Side-chain substitutions in a minibinder for an EAL domain-containing protein

Target, an EAL domain-containing protein from Erwiniaceae: MIHTYHCIPIHTLGGDLIALDLKPRQTDPQRGLSPDDRQDLETRFLNQLLTIEHYADYFQQHGLLCCLTIDFQLARAVSQSAFIQQILSQLPFMRLKLSEDFPNLHDGLNNPLLRTLIEQLNILWLDDLGAGDANLNALQSKMFEAVKLDRQFFLDNVAKPWFSILIANIRQYTNRVIVEGVESEVQLDKLAASKIWGVQGYYLPVLSMQELEGPTE

Starting binder: PSPSDWYELDFMIHFKRELDEAALEETIRMARDAIARESNEDYLEVLRRLLAAAQQFLAERRS

The predicted pose of the binder on its target:
Amino acid sequence: MIHTYHCIPIHTLGGDLIALDLKPRQTDPQRGLSPDDRQDLETRFLNQLLTIEHYADYFQQHGLLCCLTIDFQLARAVSQSAFIQQILSQLPFMRLKLSEDFPNLHDGLNNPLLRTLIEQLNILWLDDLGAGDANLNALQSKMFEAVKLDRQFFLDNVAKPWFSILIANIRQYTNRVIVEGVESEVQLDKLAASKIWGVQGYYLPVLSMQELEGPTE
Amino acid sequence: PSPSDWYELDFMIHFKRELDEAALEETIRMARDAIARESNEDYLEVLRRLLAAAQQFLAERRS
């Protein structure tokens, strides 16, 4: 029936909403099937896309991007489904986000799955940069429109005198750097000097789809 | 410097191996500016190693 989704807002440093990260609810009693069932995962992803399609006018009128995290199994389903690709082609604001632990990211465009997704005109974002050892080679391929720093990596580095140098290096490969875990306006000044593109979670809490069109606080 | 400071230095040095000459010159400029403002000796040690690595990589591009 209707699925409730968590929307994690992303804002500019000035507080303008620019994107939403949509996550499905974890509890769905209608879906008691195994989480590893490929068709069950594909059906849940399709339901997310159809829900987003229902809100397409909202995203397009406000110039908002929408990103969905996909794992390896979902990426294969997207690459192999003409129906999913047809839906995505009607949603130009959609972004597909890959976590840093996505298999073989370091191969860049030599990875046949990633090459196929990009050839199908999917726009990719990288998640959790700095959480592991494999992150740097993925950036060098320049296949990501945006990158989000791992929360702890950001927190460990934001006060260091080399933070702006770190961000400048990342921006050689991806102009749009997103951070999560901002705790103060002092940190925002540092982020502005470093040309951070987006801030996740600081300006608004996690929202439901229903709250998107209501007053925000 | 803390273990995390050394990890971040290694992380940044890894990027420098792949940067072009213009990006290395900008890194050197930023490192010099940071050194000029910094008084924490542990942070200065990290920044000076970063500067030296960027200078080495730039010299390698020009050889």
């Amino acid at each position: 029936m209707i699925h409730t989704y968590h929307c994690i807002p992303i804002h500019t440093l000035g507080g303008d909403l620019i994107a939403l990260d949509l996550k499905p609810r974890q509890t769905d009693p209608q879906r008691g099937l195994s989480p590893d069932d490929r068709q069950d995962l594909e059906t849940r992803f399709l339901n997310q896309l159809l829900t987003i399609e229902h809100y397409a006018d909202y995203f397009q009128q406000h110039g908002l991007l929408c990103c969905l995290t996909i794992d390896f199994q979902l990426a294969r389903a997207v690459s192999q489904s003409a129906f999913i690709q047809q839906i995505l082609s009607q949603l130009p604001f959609m972004r597909l986000k890959l976590s840093e632990d996505f298999p073989n990211l370091h191969d860049g465009l030599n990875n046949p799955l990633l090459r196929t997704l990009i050839e199908q005109l999917n726009i990719l974002w990288l998640d959790d940069l700095g959480a592991g050892d494999a992150n740097l080679n993925a950036l060098q391929s320049k296949m990501f429109e945006a990158v989000k720093l791992d929360r702890q990596f950001f927190l460990d580095n934001v006060a260091k005198p080399w933070f702006s140098i770190l961000i400048a290096n990342i921006r050689q490969y991806t102009n749009r750097v997103i951070v999560e875990g901002v705790e103060s306006e002092v940190q925002l000044d540092k982020l502005a000097a470093s040309k951070i593109w987006g801030v996740q979670g600081y300006y608004l809490p996690v929202l439901s789809m229903q709250e998107l069109e209501g007053p925000t606080e | 410097p803390s273990p995390s400071d050394w990890y971040e230095l290694d992380f940044m040095i890894h990027f420098k191996r792949e940067l072009d000459e213009a990006a290395l010159e900008e890194t050197i400029r930023m490192a010099r500016d940071a050194i000029a403002r910094e008084s924490n000796e542990d942070y200065l040690e990290v920044l000076r190693r970063l500067l030296a690595a960027a200078q080495q990589f730039l010299a390698e591009r020009r050889s």

Every structure and every effect on binding reported here came from computation, not experiment.

1. The V46I+L50I candidate was assessed for binding to the target and was predicted to bind more strongly than the starting design. Both positions lay in the binder's third helix. I46 touched target W162 as valine had, while I50 kept leucine's contact with target I165 and also reached W162. Elsewhere, binder F11 met target L129, and hydrogen bonds formed from binder T27 to target N169 and, through backbone, between binder F15 and target Y173. Fuller hydrocarbon cover of the tryptophan may have helped, although neither substitution could be credited alone. This candidate became the baseline.

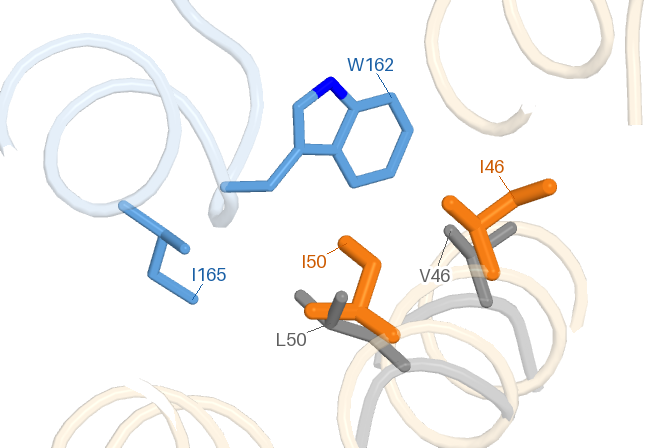
V46I+L50I beside target W162 and I165, with old side chains in gray, new ones in orange and target residues in blue. Here and below, any dashes link polar atoms that lie close in one sampled model; a bond that most other predictions lack is treated as absent in the text.

2. The F15T candidate, set against the baseline, was predicted to be a far weaker binder. From the first helix, the phenylalanine had rested against a hydrophobic patch of target L136, L139, I170 and Y173. With threonine, no reliable bound arrangement emerged. A short, polar side chain probably covered this patch poorly, and F15 was retained.

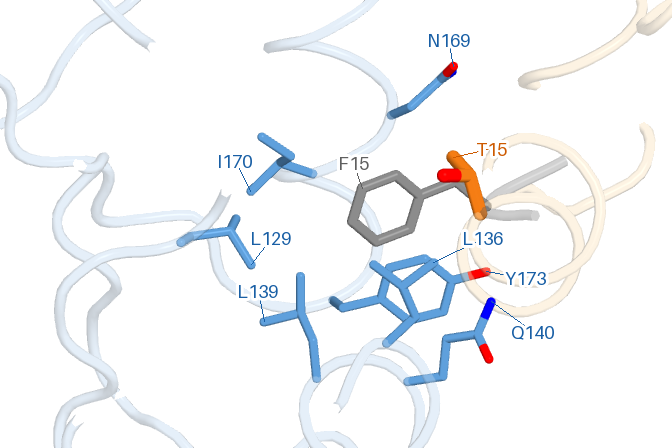
F15T overlaid on the baseline pose, near target L136, L139, I170 and Y173.

3. In the model, the F15M+M30W candidate engaged the target far less strongly than the baseline did. Besides replacing the ring at binder position 15, it enlarged M30 of the second helix, which had lain along target S164, I165 and A168. The binder could not be placed with confidence. Methionine may have been too flexible at one site, or tryptophan too bulky at the other, and neither was kept.

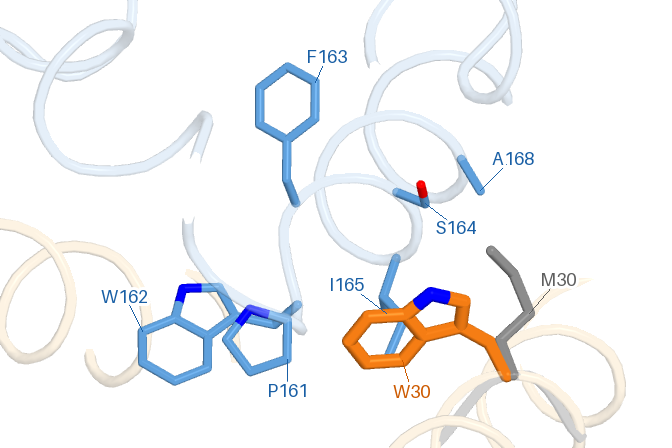
M30W overlaid on the baseline pose, near target S164, I165 and A168.

4. The predicted effect of F15L on affinity was beneficial. Leucine preserved the contacts with target L136, I170 and Y173, including the backbone hydrogen bond, and exchanged target L139 for N169. An aromatic ring was therefore dispensable here, and a branched aliphatic side chain may have fitted the patch better while remaining hydrophobic. F15L joined V46I and L50I in the baseline.

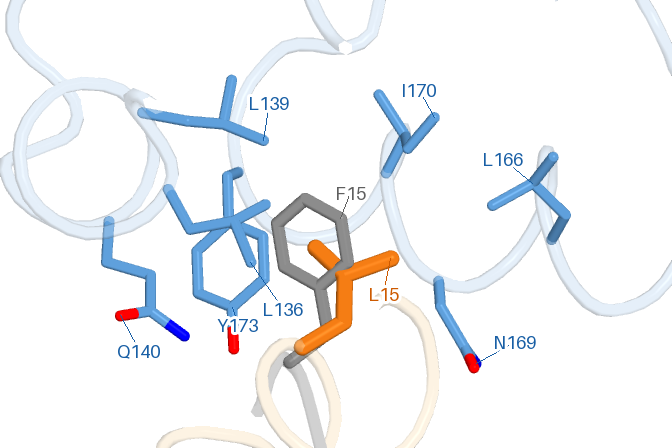
F15L among target L136, L139, N169, I170 and Y173.

5. I46W was expected to leave the binder holding the target about as tightly as the baseline did. The tryptophan, like isoleucine, touched target W162. Binder E8 and K16 gained packing against target F153 and N169, respectively. However, binder D5 lost its salt bridge to target K160 and its contact with W162, and binder Y7 parted from target F153. These changes may have offset one another, and I46 stayed.

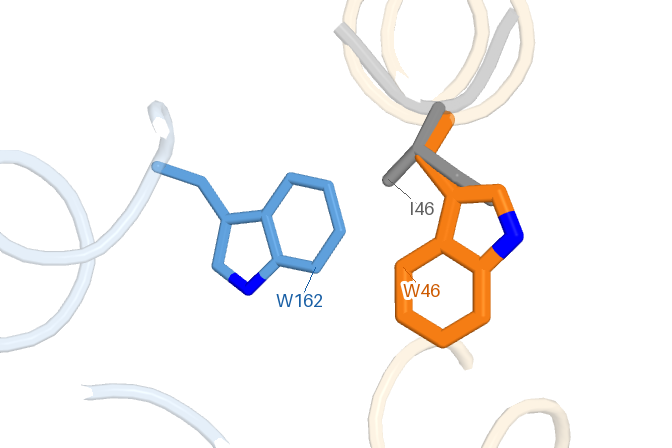
I46W next to target W162.

6. In summary, A31K was a large setback for predicted binding. This second-helix alanine had only grazed target I165. The lysine formed a salt bridge with target E53, but the binder now sat in a different pose. A long, charged side chain probably could not be accommodated beside the nonpolar I165, and the new ion pair did not appear to compensate. The baseline was unchanged.

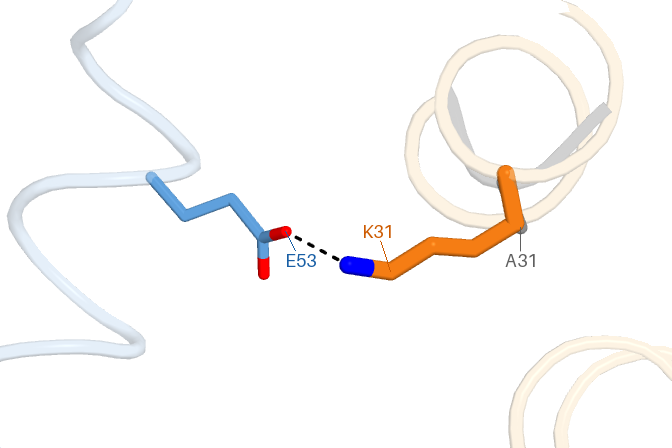
A31K and target E53, with the baseline binder superimposed on the candidate's pose.

7. When the K16I candidate was assessed, its computed binding was about as strong as the baseline's. The first-helix lysine had donated a hydrogen bond to target N169, whereas isoleucine simply leaned against that residue. Binder M12 gained contact with target I165, and binder E18 lost contact with target Y173. Packing seemed able to stand in for the hydrogen bond, but without advantage, so K16 remained.

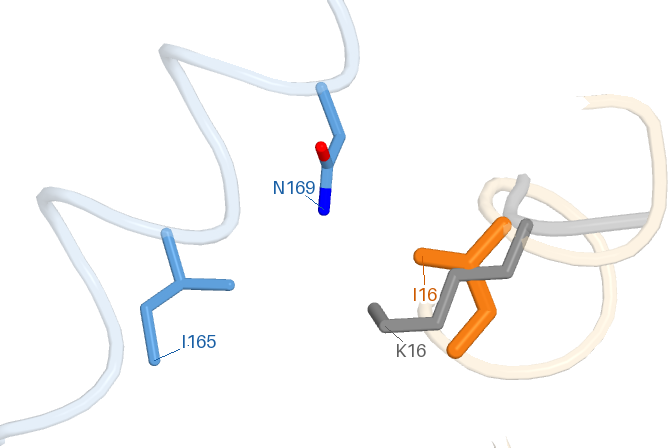
K16I beside target I165 and N169.

8. The K16I+L19F candidate, compared with the baseline, was modelled as a roughly equivalent binder. I16 gave up the hydrogen bond to target N169 and only brushed it. In the loop after the first helix, F19 lay against target N169, Q172 and Y173, as leucine had, but lacked the backbone hydrogen bond to Y173. Binder F11 reached target I170, while binder E18 left target Y173. Neither substitution was carried forward.

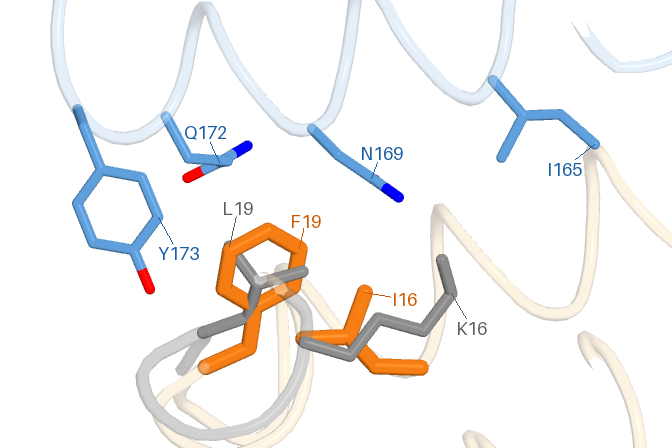
K16I+L19F with target I165, N169, Q172 and Y173.

9. The candidate bearing L19F alone was predicted to engage the target about as strongly as the baseline did. Again the ring contacted target N169, Q172 and Y173, the backbone hydrogen bond disappeared, and binder F11 gained target I170. The loop position apparently had room for a larger hydrophobic residue but drew no net benefit from it. L19 was retained.

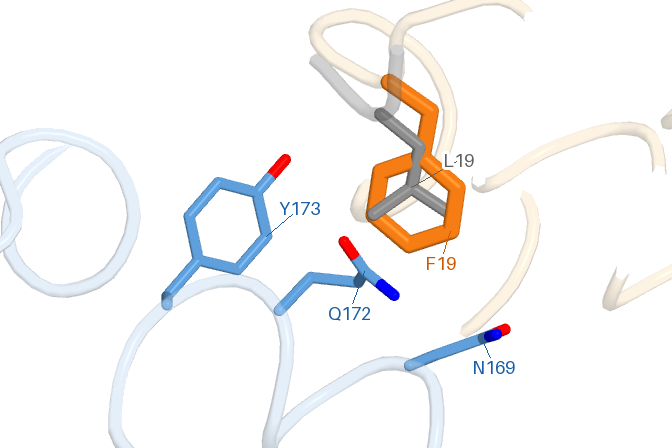
L19F against target N169, Q172 and Y173.

10. The computed effect of I46L+L47D on affinity was strongly detrimental. In the baseline, binder I46 had met target W162, and binder L47 had covered target P161 and W162. The candidate yielded no dependable pose. Aspartate was the likelier cause, since a carboxylate is costly to bury against proline and tryptophan rings, but it was not tested alone. Both substitutions were set aside.

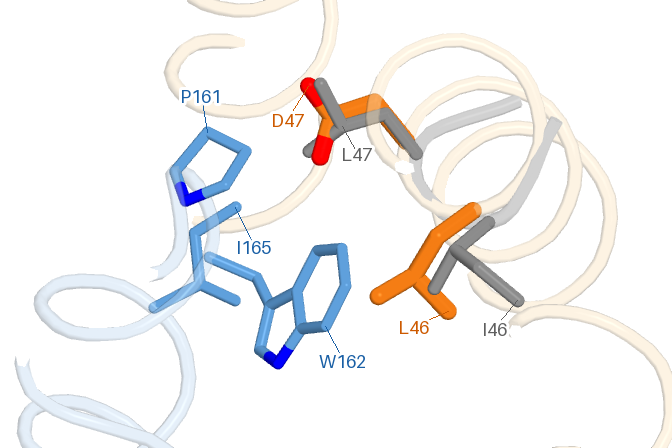
I46L+L47D overlaid on the baseline pose, near target P161, W162 and I165.

11. By prediction, I46V left the binder attached about as tightly as the baseline. The restored valine still touched target W162, although binder E8 lost its hydrogen bond to that residue. The extra carbon of isoleucine thus seemed unnecessary in this background. With nothing gained, the baseline kept I46.

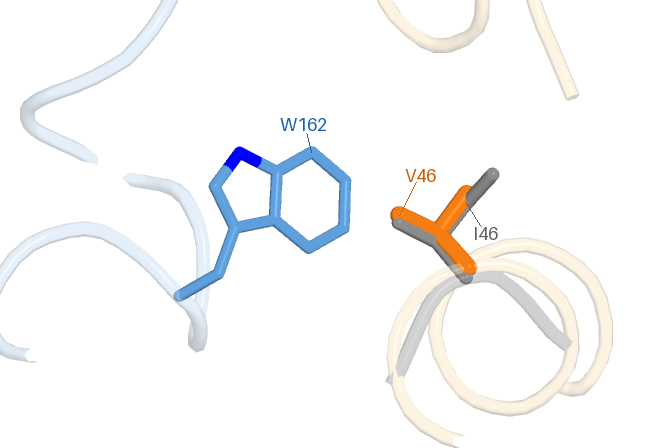
I46V next to target W162.

12. Overall, E18L+L19F was a near-neutral change in modelled binding. At the end of the first helix, L18 touched target Q140 and Y173 just as glutamate had, which suggested that these contacts did not depend on charge. Binder F19 once more kept its target neighbours while losing the backbone hydrogen bond, and binder F11 reached target I170. The pair was not adopted.

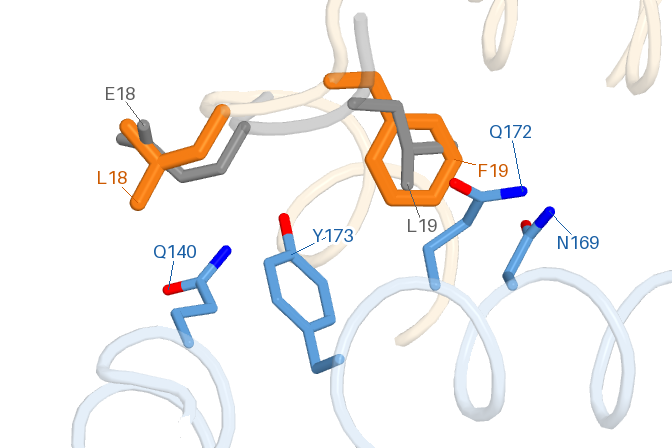
E18L+L19F with target Q140, N169, Q172 and Y173.

13. Assessed for binding, the L47Y candidate was predicted to hold the target far less strongly than the baseline. The third-helix leucine had fitted against target P161 and W162; with tyrosine, the binder's placement became uncertain. The long, rigid ring and its hydroxyl may have been unsuited to a close nonpolar contact. Together with candidate 10, this pointed to a preference for a compact hydrophobic residue, and L47 stayed.

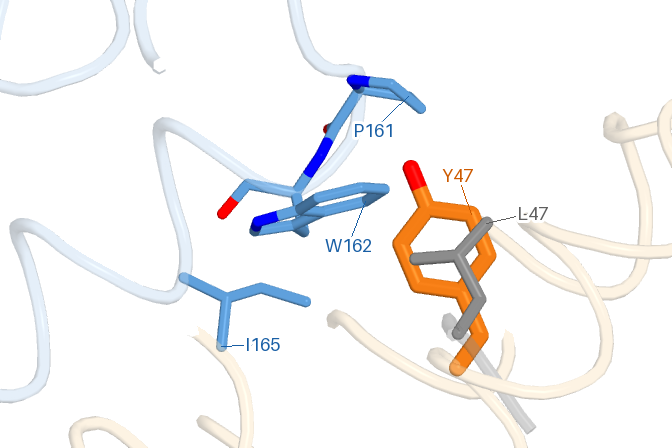
L47Y overlaid on the baseline pose, near target P161, W162 and I165.

14. The K16I+I46V candidate, set beside the baseline, was computed to be an essentially equivalent binder. I16 replaced the hydrogen bond to target N169 with packing, and V46 remained on target W162. As with K16I alone, binder M12 gained target I165 and binder E18 lost target Y173. Substitutions that were neutral separately were also neutral together, and the baseline stood.

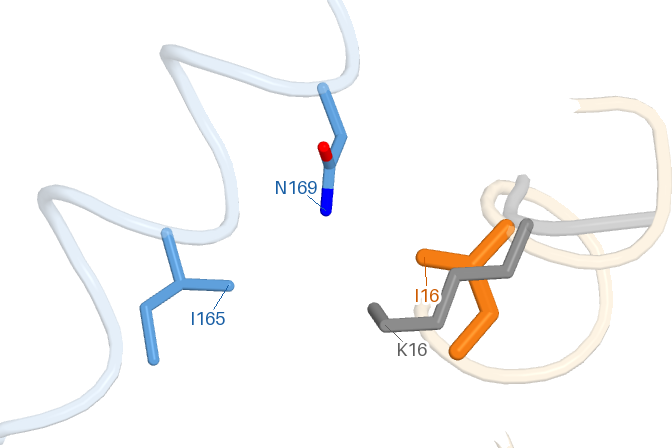
K16I near target I165 and N169.

15. The Y43F candidate engaged the target, in the prediction, about as strongly as the baseline did. Either ring at this third-helix position lay against target K160, P161 and W162. Removing the hydroxyl left those contacts intact, implying that the ring supplied the useful surface. Y43 was kept.

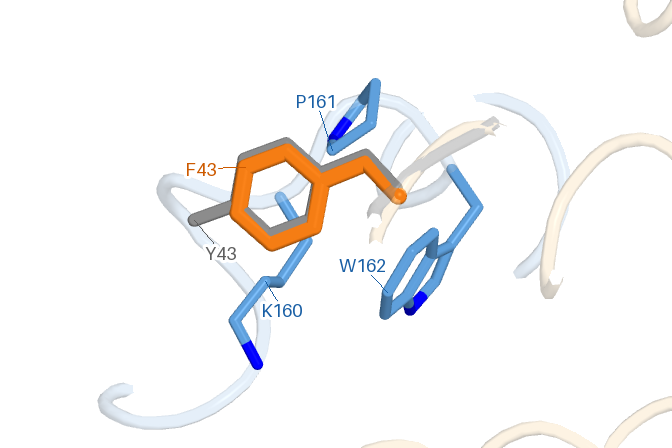
Y43F against target K160, P161 and W162.

16. The expected effect of A34F+I50W on affinity was severely detrimental. Binder A34, in the second helix, had made only glancing contact with target P161, while binder I50 had sat against target W162 and I165. No trustworthy complex was obtained once both were enlarged. The rings may have crowded the interface or the binder's own core, but their effects could not be separated. Neither was retained.

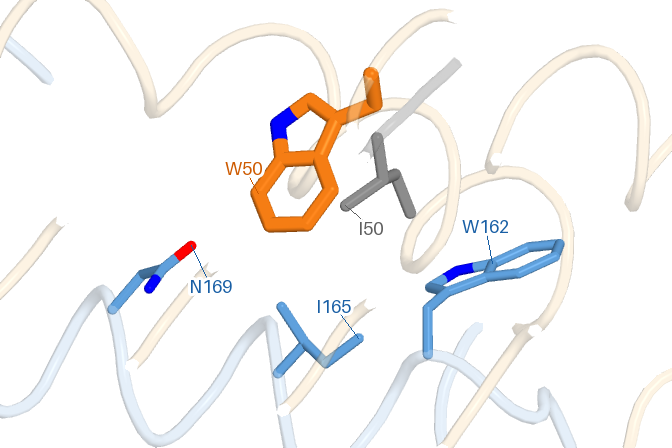
I50W overlaid on the baseline pose, near target W162, I165 and N169.

17. H14S+I50L was predicted to leave binding about as tight as the baseline's. In the first helix, serine kept the backbone hydrogen bond with target Q140 but lost histidine's contact with target L136 and its hydrogen bond to target N137. Binder L50 lost target I165 and scarcely reached W162. The contacts did not explain why these losses cost so little. The baseline was left as it was.

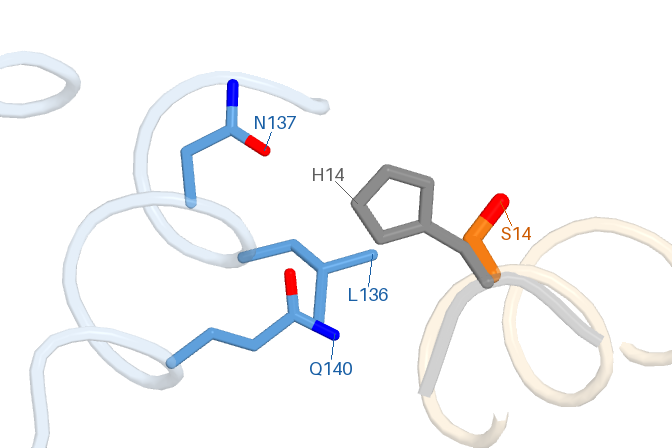
H14S beside target L136, N137 and Q140.

The best design overall was candidate 4, which carried F15L+V46I+L50I. Its interface was modelled with confidence, and it was predicted to bind far better than the starting design.

Final binder: PSPSDWYELDFMIHLKRELDEAALEETIRMARDAIARESNEDYLEILRRILAAAQQFLAERRS

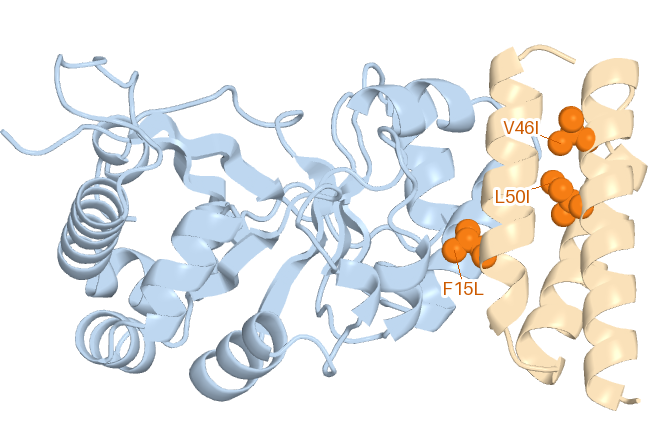
The whole final complex, with the target in pale blue, the binder in pale orange and the side chains of F15L, V46I and L50I as orange spheres.

The predictions favored a binder that covered two hydrophobic regions of the target with closely fitting side chains. Against target L136, I170 and Y173, binder position 15 did best with leucine, ahead of phenylalanine and far ahead of threonine. Around target P161, W162 and I165, the favored arrangement was leucine at binder position 47, a tyrosine or phenylalanine ring at 43, and aliphatic residues at 46 and 50. Isoleucines at the latter positions helped as a pair, although neither appeared indispensable later. Binder F11 and M12 added nonpolar contacts, and binder D5 and E8 paired with target K160, but these positions were never varied.

Binder positions 14, 16, 18 and 19 tolerated the substitutions tried, even at the expense of hydrogen bonds, and position 46 accepted tryptophan, all without predicted gain. The clearest things to avoid were a small polar residue at 15, tyrosine at 47 and lysine in place of the small A31. On the less certain evidence of paired substitutions, the predictions also disfavored a charge at 47 and large aromatic residues at 30, 34 and 50.